# Changing a nanobody's interface with a ribonuclease T2 protein

The target, a ribonuclease T2 family protein from Medicago truncatula: MAAPRYHHLTRTDQWPPAACINSFRRCKHPIPKYFTLHGLWPSNRALPHPEWCTPPLFDPNEIVGLVSKLSVEWPNLFGADEILWRHQWEKHGSCTPFKEYDYFKLGIELMEEFNLTAILENNAIIPRVAPYRTQDISDAIEYSNLGVKPSLICVGVFLTEIKLCLDPLAQKYKVCPYLSKNCPNKLHLST

The starting nanobody: QVQLVESGGGLVQAGGSLRLSCAASGFTSRPPSSGWYRQAPGKEREFVAAIYYRRDLPYYADSVKGRFTISRDNAKNTVYLQMNSLKPEDTAVYYCAVFVMEDYFFQEYYDYWGQGTQVTVSS

Folding the sequences together gives this model.
């Protein structure tokens, strides 16, 4: 396997109720009330990131055995799941040394190994109307078995995404090269 | 493409008022969720206020509640920040931001930022 041409992988989980609040398009129902995977992105320390790298285009036959898990853990919030999976493979996965099957299986395994919804619930952090201290969200993840400080992405007051970084082959988590500062001191995990 | 132009900054005495405007262009549909952020010299950028596409209720940082009001005019694609009872601690470059998720284009977030407008509050 050739050396990766990128510096880290970015795992980006989304909070679907917040994504739906900010979207012009309507979300499919029911809207998941748990973190789902947005993508797993080969990333550099600075722009540009690798994208659209080549070789085989998305082949849905390669991932038939993963579809039941992908539909739960990596759904398209706004349309057919295959539209999201094709885009994530062709734009991002194609730039990794993984084959298509292994790329999508890796996404599932990362989500199941460190489930952010469960980690937050274990710290009594559940969707509600009242806000949480942003530091409490960050601490819940950092002081879990995951063990690294997350990058929290807010749109205004709503927590919308959480980014976690891994080495280029996804063997270990590490702190992302830069942490977002766009979350306020108190944020909402929306219902 | 999408451009954000802030205006309305300037020098004002403590206790005074300013109104910032953020004119958005290059959108083909209704304005997305929008916000104001600020950055004082030597400090990190901080959230000030936001207004959301699917909710009309604004949100504010604790430091500005009761003094600042965010609003929008959808017909003009413009977001406003009315700043009253200004304090020297409000001195900063104020940035307008809009947040777009391209639902049609595979759930990609784009955030667009203006170049900023200086607000200076003299004591």
């Amino acid at each position: 396997m050739a050396a990766p041409r990128y510096h880290h992988l970015t795992r980006t989980d989304q909070w679907p109720p917040a994504a739906c609040i900010n979207s012009f398009r309507r979300c499919k129902h029911p809207i998941p009330k748990y973190f789902t995977l947005h993508g797993l992105w080969p990333s550099n320390r600075a722009l540009p990131h690798p994208e659209w790298c080549t070789p085989p285009l998305f082949d849905p036959n390669e991932i038939v055995g993963l579809v039941s898990k992908l539909s739960v853990e990596w759904p398209n919030l706004f349309g057919a799941d295959e539209i999201l999976w094709r885009h994530q493979w062709e734009k991002h996965g194609s730039c990794t040394p993984f084959k298509e099957y292994d790329y999508f299986k890796l996404g599932i395994e990362l989500m199941e190994e460190f489930n952010l919804t469960a980690i937050l619930e274990n710290n009594a952090i559940i969707p509600r109307v009242a806000p949480y201290r942003t530091q409490d969200i960050s601490d819940a993840i950092e002081y879990s078995n995951l063990g690294v400080k997350p990058s929290l992405i807010c749109v205004g007051v709503f927590l919308t995404e959480i980014k976690l970084c891994l080495d280029p082959l996804a063997q270990k988590y590490k702190v992302c090269p830069y942490l977002s500062k766009n979350c306020p001191n108190k944020l909402h995990l929306s219902t | 493409q999408v451009q954000l132009v802030e205006s309305g900054g300037g020098l004002v005495q403590a206790g005074g008022s300013l109104r910032l405007s953020c004119a958005a262009s290059g959108f083909t549909s209704r304005p997305p969720s929008s916000g104001w952020y600020r950055q004082a010299p030597g400090k990190e950028r901080e959230f000030v206020a936001a207004i959301y596409y699917r909710r009309d209720l604004p949100y504010y940082a604790d430091s500005v509640k009761g003094r600042f009001t965010i609003s929008r005019d959808n017909a003009k694609n413009t977001v406003y920040l009315q700043m009253n009872s200004l304090k020297p601690e409000d001195t900063a470059v104020y940035y307008c931001a809009v947040f777009v998720m391209e639902d049609y284009f595979f759930q990609e977030y784009y955030d667009y930022w203006g170049q900023g407008t200086q607000v200076t509050v003299s004591s």

The site includes the target's I21–R26 segment, a largely hydrophobic turn at V155–F158, and a surface around H38, F78, H87 and K91. Numbering is sequential along each chain, with no antibody scheme, and every change is in the binder. All structures and effects on binding here are computed predictions, not laboratory measurements.

## The loops around target F24

What happens when R54K, R55D and M101L enter the starting design?

Result: The mutant ranks worse. Originally both CDR2 arginines lie against target I21, and M101 in CDR3 meets target A19 and S23. The model cannot place the mutant reliably, so contacts do not identify a cause.

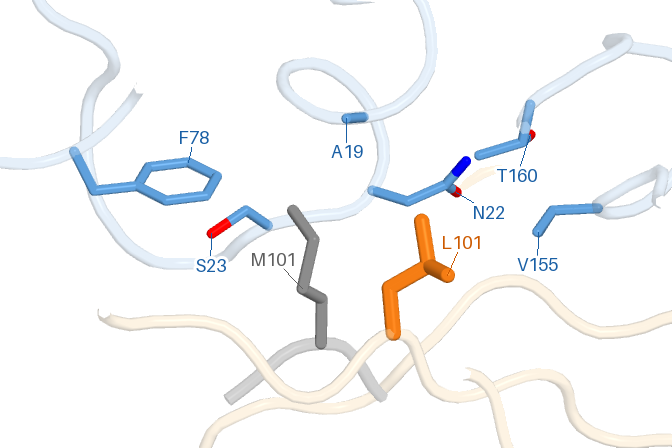
M101L near target A19 and S23, with the old side chain gray, the new one orange and the target blue. Throughout, dashed lines are the polar contacts of just the one model drawn; some don't hold up in repeat predictions, and the text doesn't count them.

How do Y53E, R54Y and F99L fare?

Result: The set is computed to be unfavorable. It replaces the rings touching target F24 and V155, and the arginine that hydrogen-bonds to the target backbone at S23 and F24. Any of these could matter, and the new pose is uncertain.

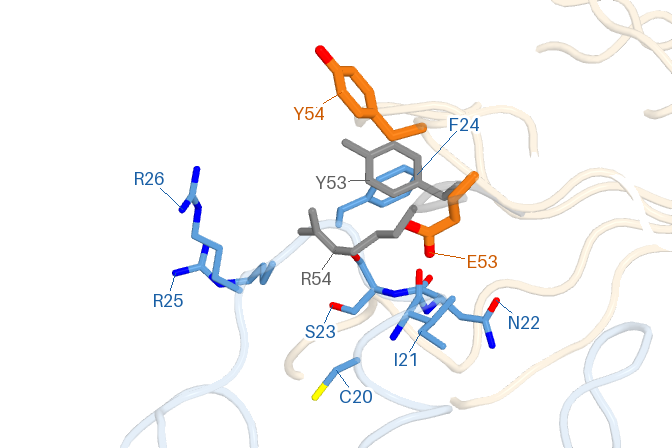
R54Y and Y53E, overlaid on the earlier pose, beside target I21–R26.

What about R30P, Y53R and M101D?

Result: The ranking is essentially unchanged, and the starting design remains the running best. With no dependable pose, it is unclear how the new side chains sit.

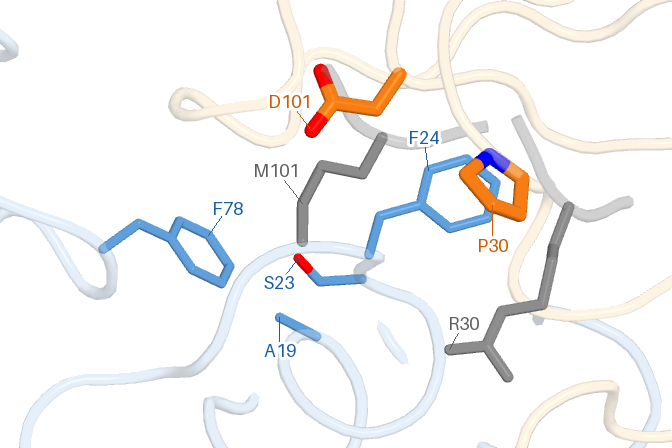
M101D and R30P, overlaid on the earlier pose, near target S23 and F24.

What does R30P do alone?

Result: The modelled interaction gets much stronger, making this the running best. Either side chain at this CDR1 position only grazes target F24. However, binder P32 gains contact with target N22 and S23, and binder V100 replaces Y53 against F24. Proline restricts the backbone, so it may help by shaping the loop, a benefit its previous companions apparently offset.

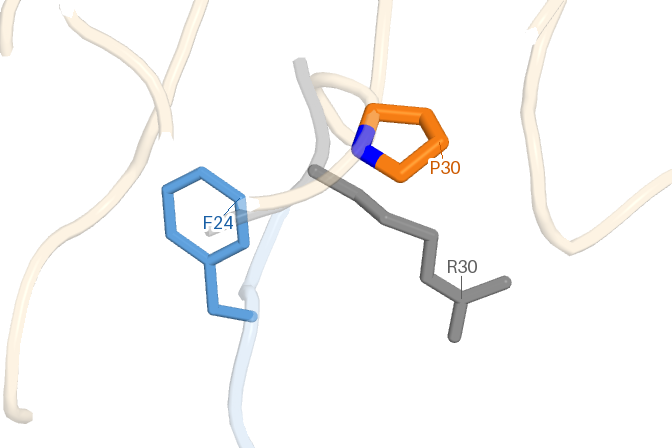
R30P beside target F24.

## CDR3 and the neighboring loops

With P30 in place, what does F99H do?

Result: It is predicted to destabilize the complex. Both rings rest on target V155, so the more polar histidine may simply suit that hydrophobic partner less well.

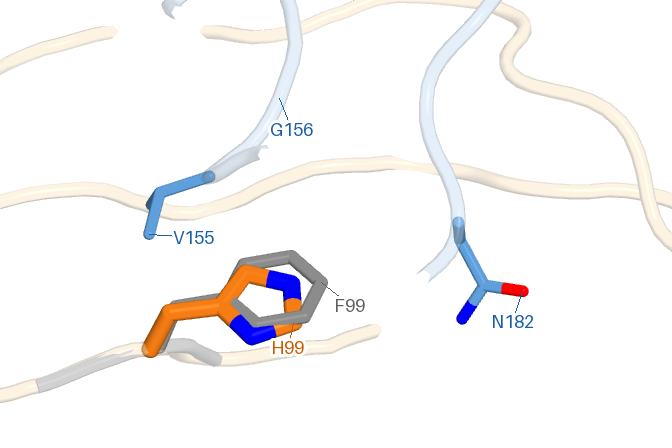
F99H near target V155, G156 and N182.

What if F99H comes with F105Q and Q107P?

Result: This mutant ranks far worse than the running best. Q107 lay against target H38, which proline only brushes, while position 105 touches the target lightly before and after. Proline may distort CDR3, but its effect is not isolated.

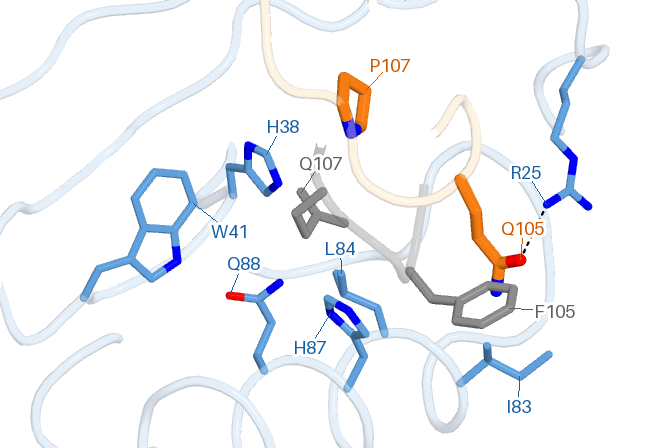
Q107P and F105Q near target R25, H38 and I83.

And if F99H comes with R54K and Y104D?

Result: The combination is computed to be favorable, and all three changes carry forward. R54 sat close to the like-charged target R26. Lysine avoids that approach, keeps contact with target I21 and hydrogen-bonds to the target backbone at C20, S23 and R25. Position 104 trades packing on target F78 for a light touch on R25, and binder E44 gains a salt bridge to target K181. Since F99H alone was unfavorable, the benefit probably comes from one or both of its companions, perhaps through reduced repulsion.

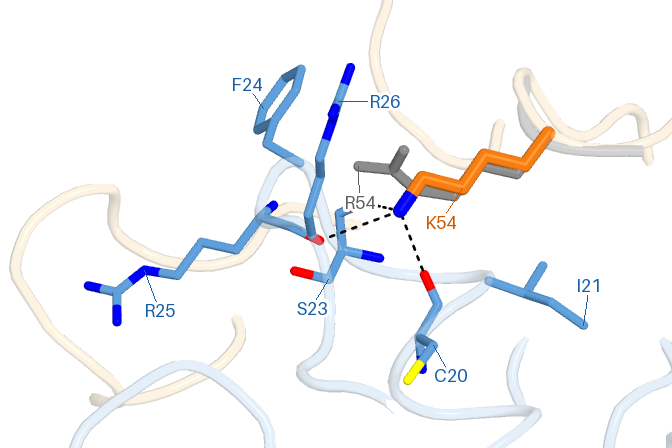
R54K among target C20, S23, R25 and R26.

How does F106L compare with this running best?

Result: The modelled interaction gets weaker. F106 only skims target H38, L84 and H87. The leucine's backbone gains a hydrogen bond to H38, but binder framework residue Y37 loses its bond to the backbone of target G156. The ring may help seat the binder as a whole.

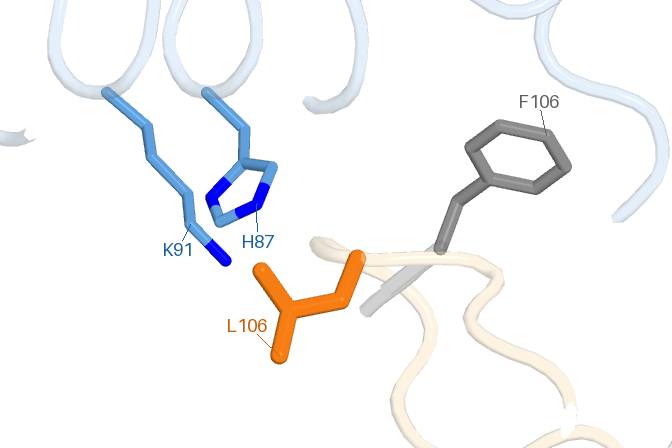
F106L near target H87 and K91, with the old binder overlaid on the new pose.

What follows from Y52M in CDR2?

Result: By the model, this mutant is much less likely to bind. Tyrosine fits against target I21, V157 and F158 and hydrogen-bonds to the backbone of V155 and V157. Methionine retains only F158, suggesting that this spot needs a broad ring and hydrogen bonding together.

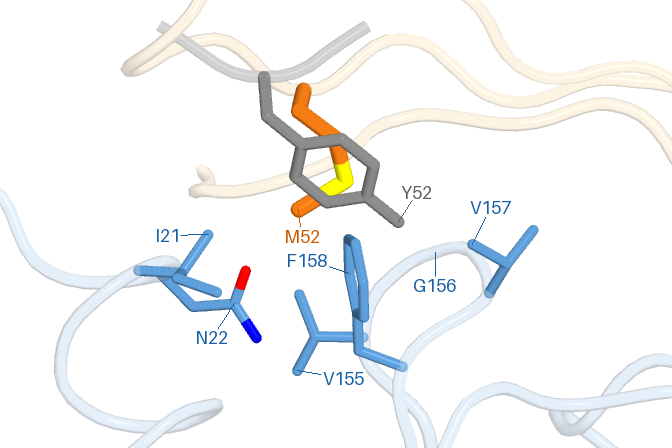
Y52M beside target I21 and V155–F158.

What is the effect of S33T, E108I and Y109A?

Result: They are predicted to destabilize the complex greatly. Isoleucine cannot keep E108's salt bridge to target K91, and alanine loses Y109's light contacts, while position 33 still grazes target N22. The lost charge pair is a plausible cause, though untested alone.

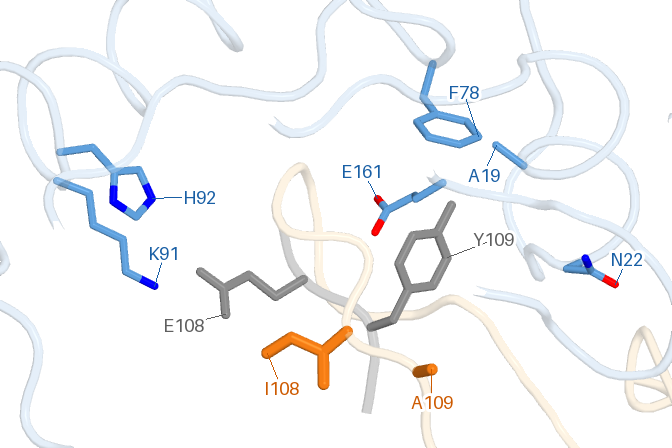
Y109A and E108I near target N22, K91 and E161.

How does M101L behave by itself?

Result: It ranks worse. Methionine's contact with target F78 gives way to a hydrogen bond between the leucine's backbone and that of target N22. The binder's Y37 hydrogen bond and E44 salt bridge also disappear. A flexible, unbranched chain may reach F78 more easily.

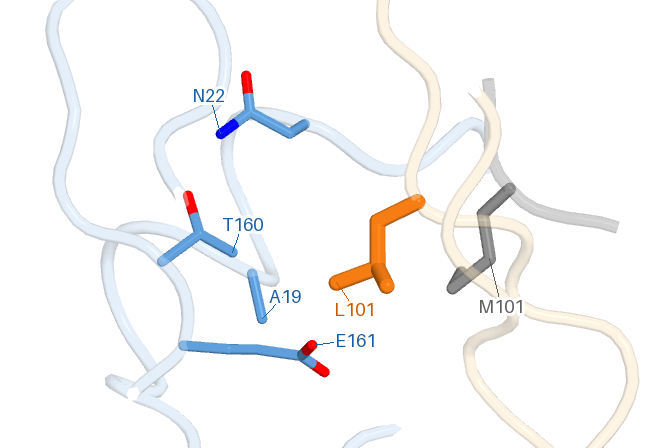
M101L near target A19 and N22, with the old binder overlaid on the new pose.

What do A50G, Y59F and D103N do together?

Result: The computed effect is strongly unfavorable. Y59 lay against target V157, F158 and H188, whereas A50 and D103 made only glancing contact. Removing the tyrosine hydroxyl or loosening CDR2 with glycine could matter, but no reliable pose settles it.

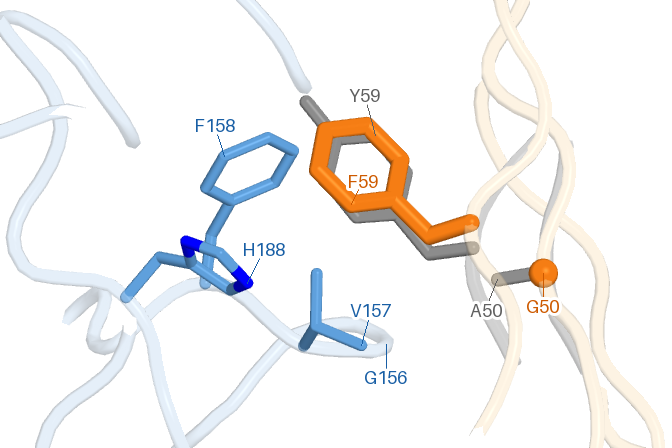
Y59F and A50G near target G156–F158 and H188.

What happens with F106S?

Result: The modelled interaction gets far weaker. As with leucine, a backbone hydrogen bond to target H38 appears and binder Y37 loses target G156. Here binder F47 loses G156 too. The order of phenylalanine, leucine and serine suggests that hydrophobic bulk supports the fit.

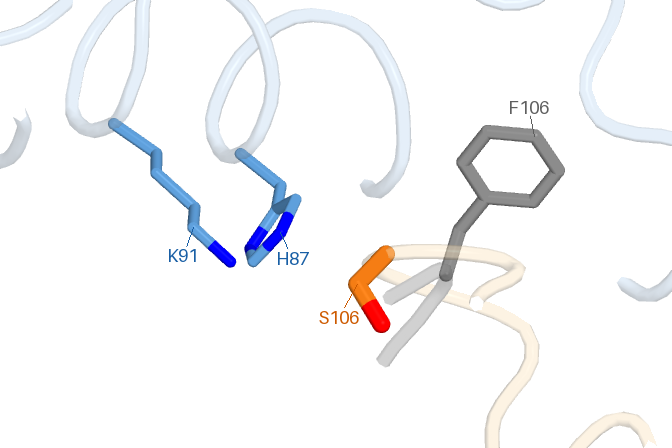
F106S near target H87 and K91, with the old binder overlaid on the new pose.

## Along target I21–F24 and V155–F158

What does P31I do in CDR1?

Result: It is predicted to stabilize the complex and joins the running best. Proline grazed target F24, and isoleucine has no lasting target contact. Yet binder P30, Y53 and K54 now close onto F24, while V100 leaves it and the E44 salt bridge is lost. The benefit seems indirect, perhaps from a reshaped loop.

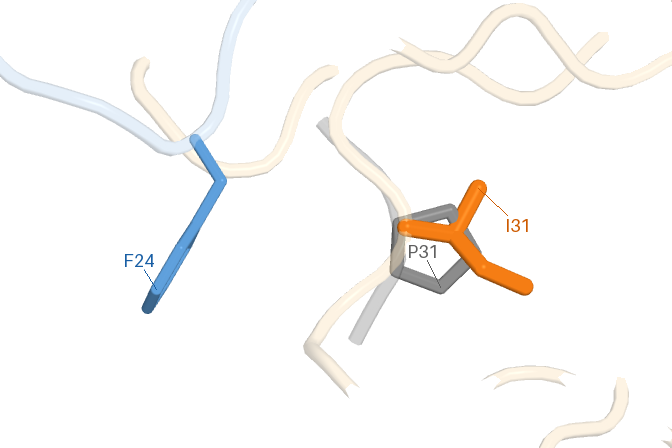
P31I near target F24.

How do Y52I, M101W and F105Q fare?

Result: The mutant ranks far worse. Its pose shifts, and position 52 loses its hydrogen bonds to the target backbone. W101 lies along target N22–F24 without methionine's F78 contact, and Q105 keeps target R25 but loses N76, F78 and G79. Y52M makes the lost tyrosine a likely contributor, though all three changes may matter.

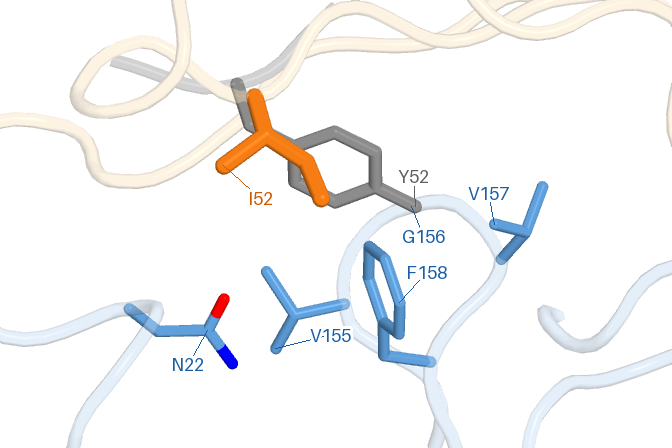
Y52I beside target V155–F158, with the old binder overlaid on the new pose.

What does P32V do?

Result: It is computed to be highly unfavorable. Valine keeps target N22 but exchanges S23 for V155. Binder Y37 and F47 lose target G156, and Y52 loses target I21, suggesting that this proline helps align the wider interface.

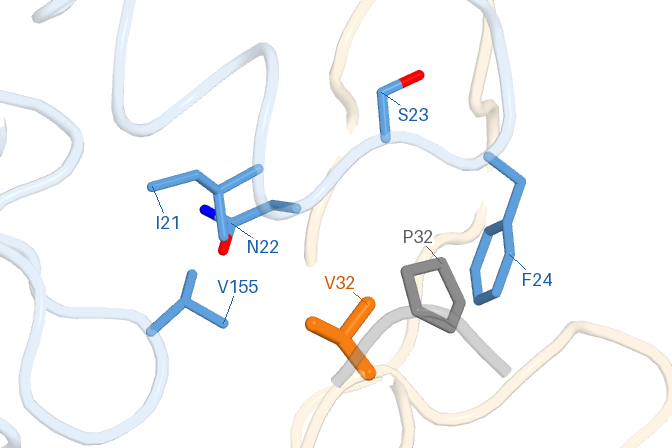
P32V near target N22, S23 and V155.

## The whole interface

The overall best design carries R30P, P31I, R54K, F99H and Y104D: QVQLVESGGGLVQAGGSLRLSCAASGFTSPIPSSGWYRQAPGKEREFVAAIYYKRDLPYYADSVKGRFTISRDNAKNTVYLQMNSLKPEDTAVYYCAVHVMEDDFFQEYYDYWGQGTQVTVSS

It ranks far better than the start, and its interface is predicted with confidence.

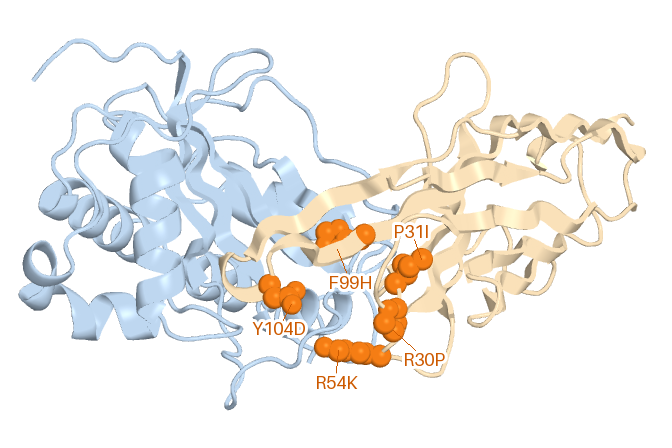
The final complex, with the target pale blue, the binder pale orange and the changed side chains as orange spheres.

At the target's V155–F158 turn, the predictions favor aromatic binder residues: Y52 most clearly, alongside F47, Y59 and Y37, whose hydrogen bond to target G156 vanishes in many lower-ranked mutants. Along target C20–R26, they favor binder prolines at 30 and 32 with isoleucine between them. K54 bonds to the target backbone there and D104 pairs with target R25, although neither change was isolated.

In CDR3, the predictions favor flexible M101 against target F78 and a large ring at 106 near target H87. Combined changes also point to keeping Q107 at target H38 and acidic E108 at target K91. H99 is carried along, but phenylalanine ranked better in the direct comparison.

By the model, the changes to avoid are replacing Y52 or P32, shrinking F106 and putting leucine at 101. Light contact does not make a position safe to change, since it may shape how its neighbors meet the target.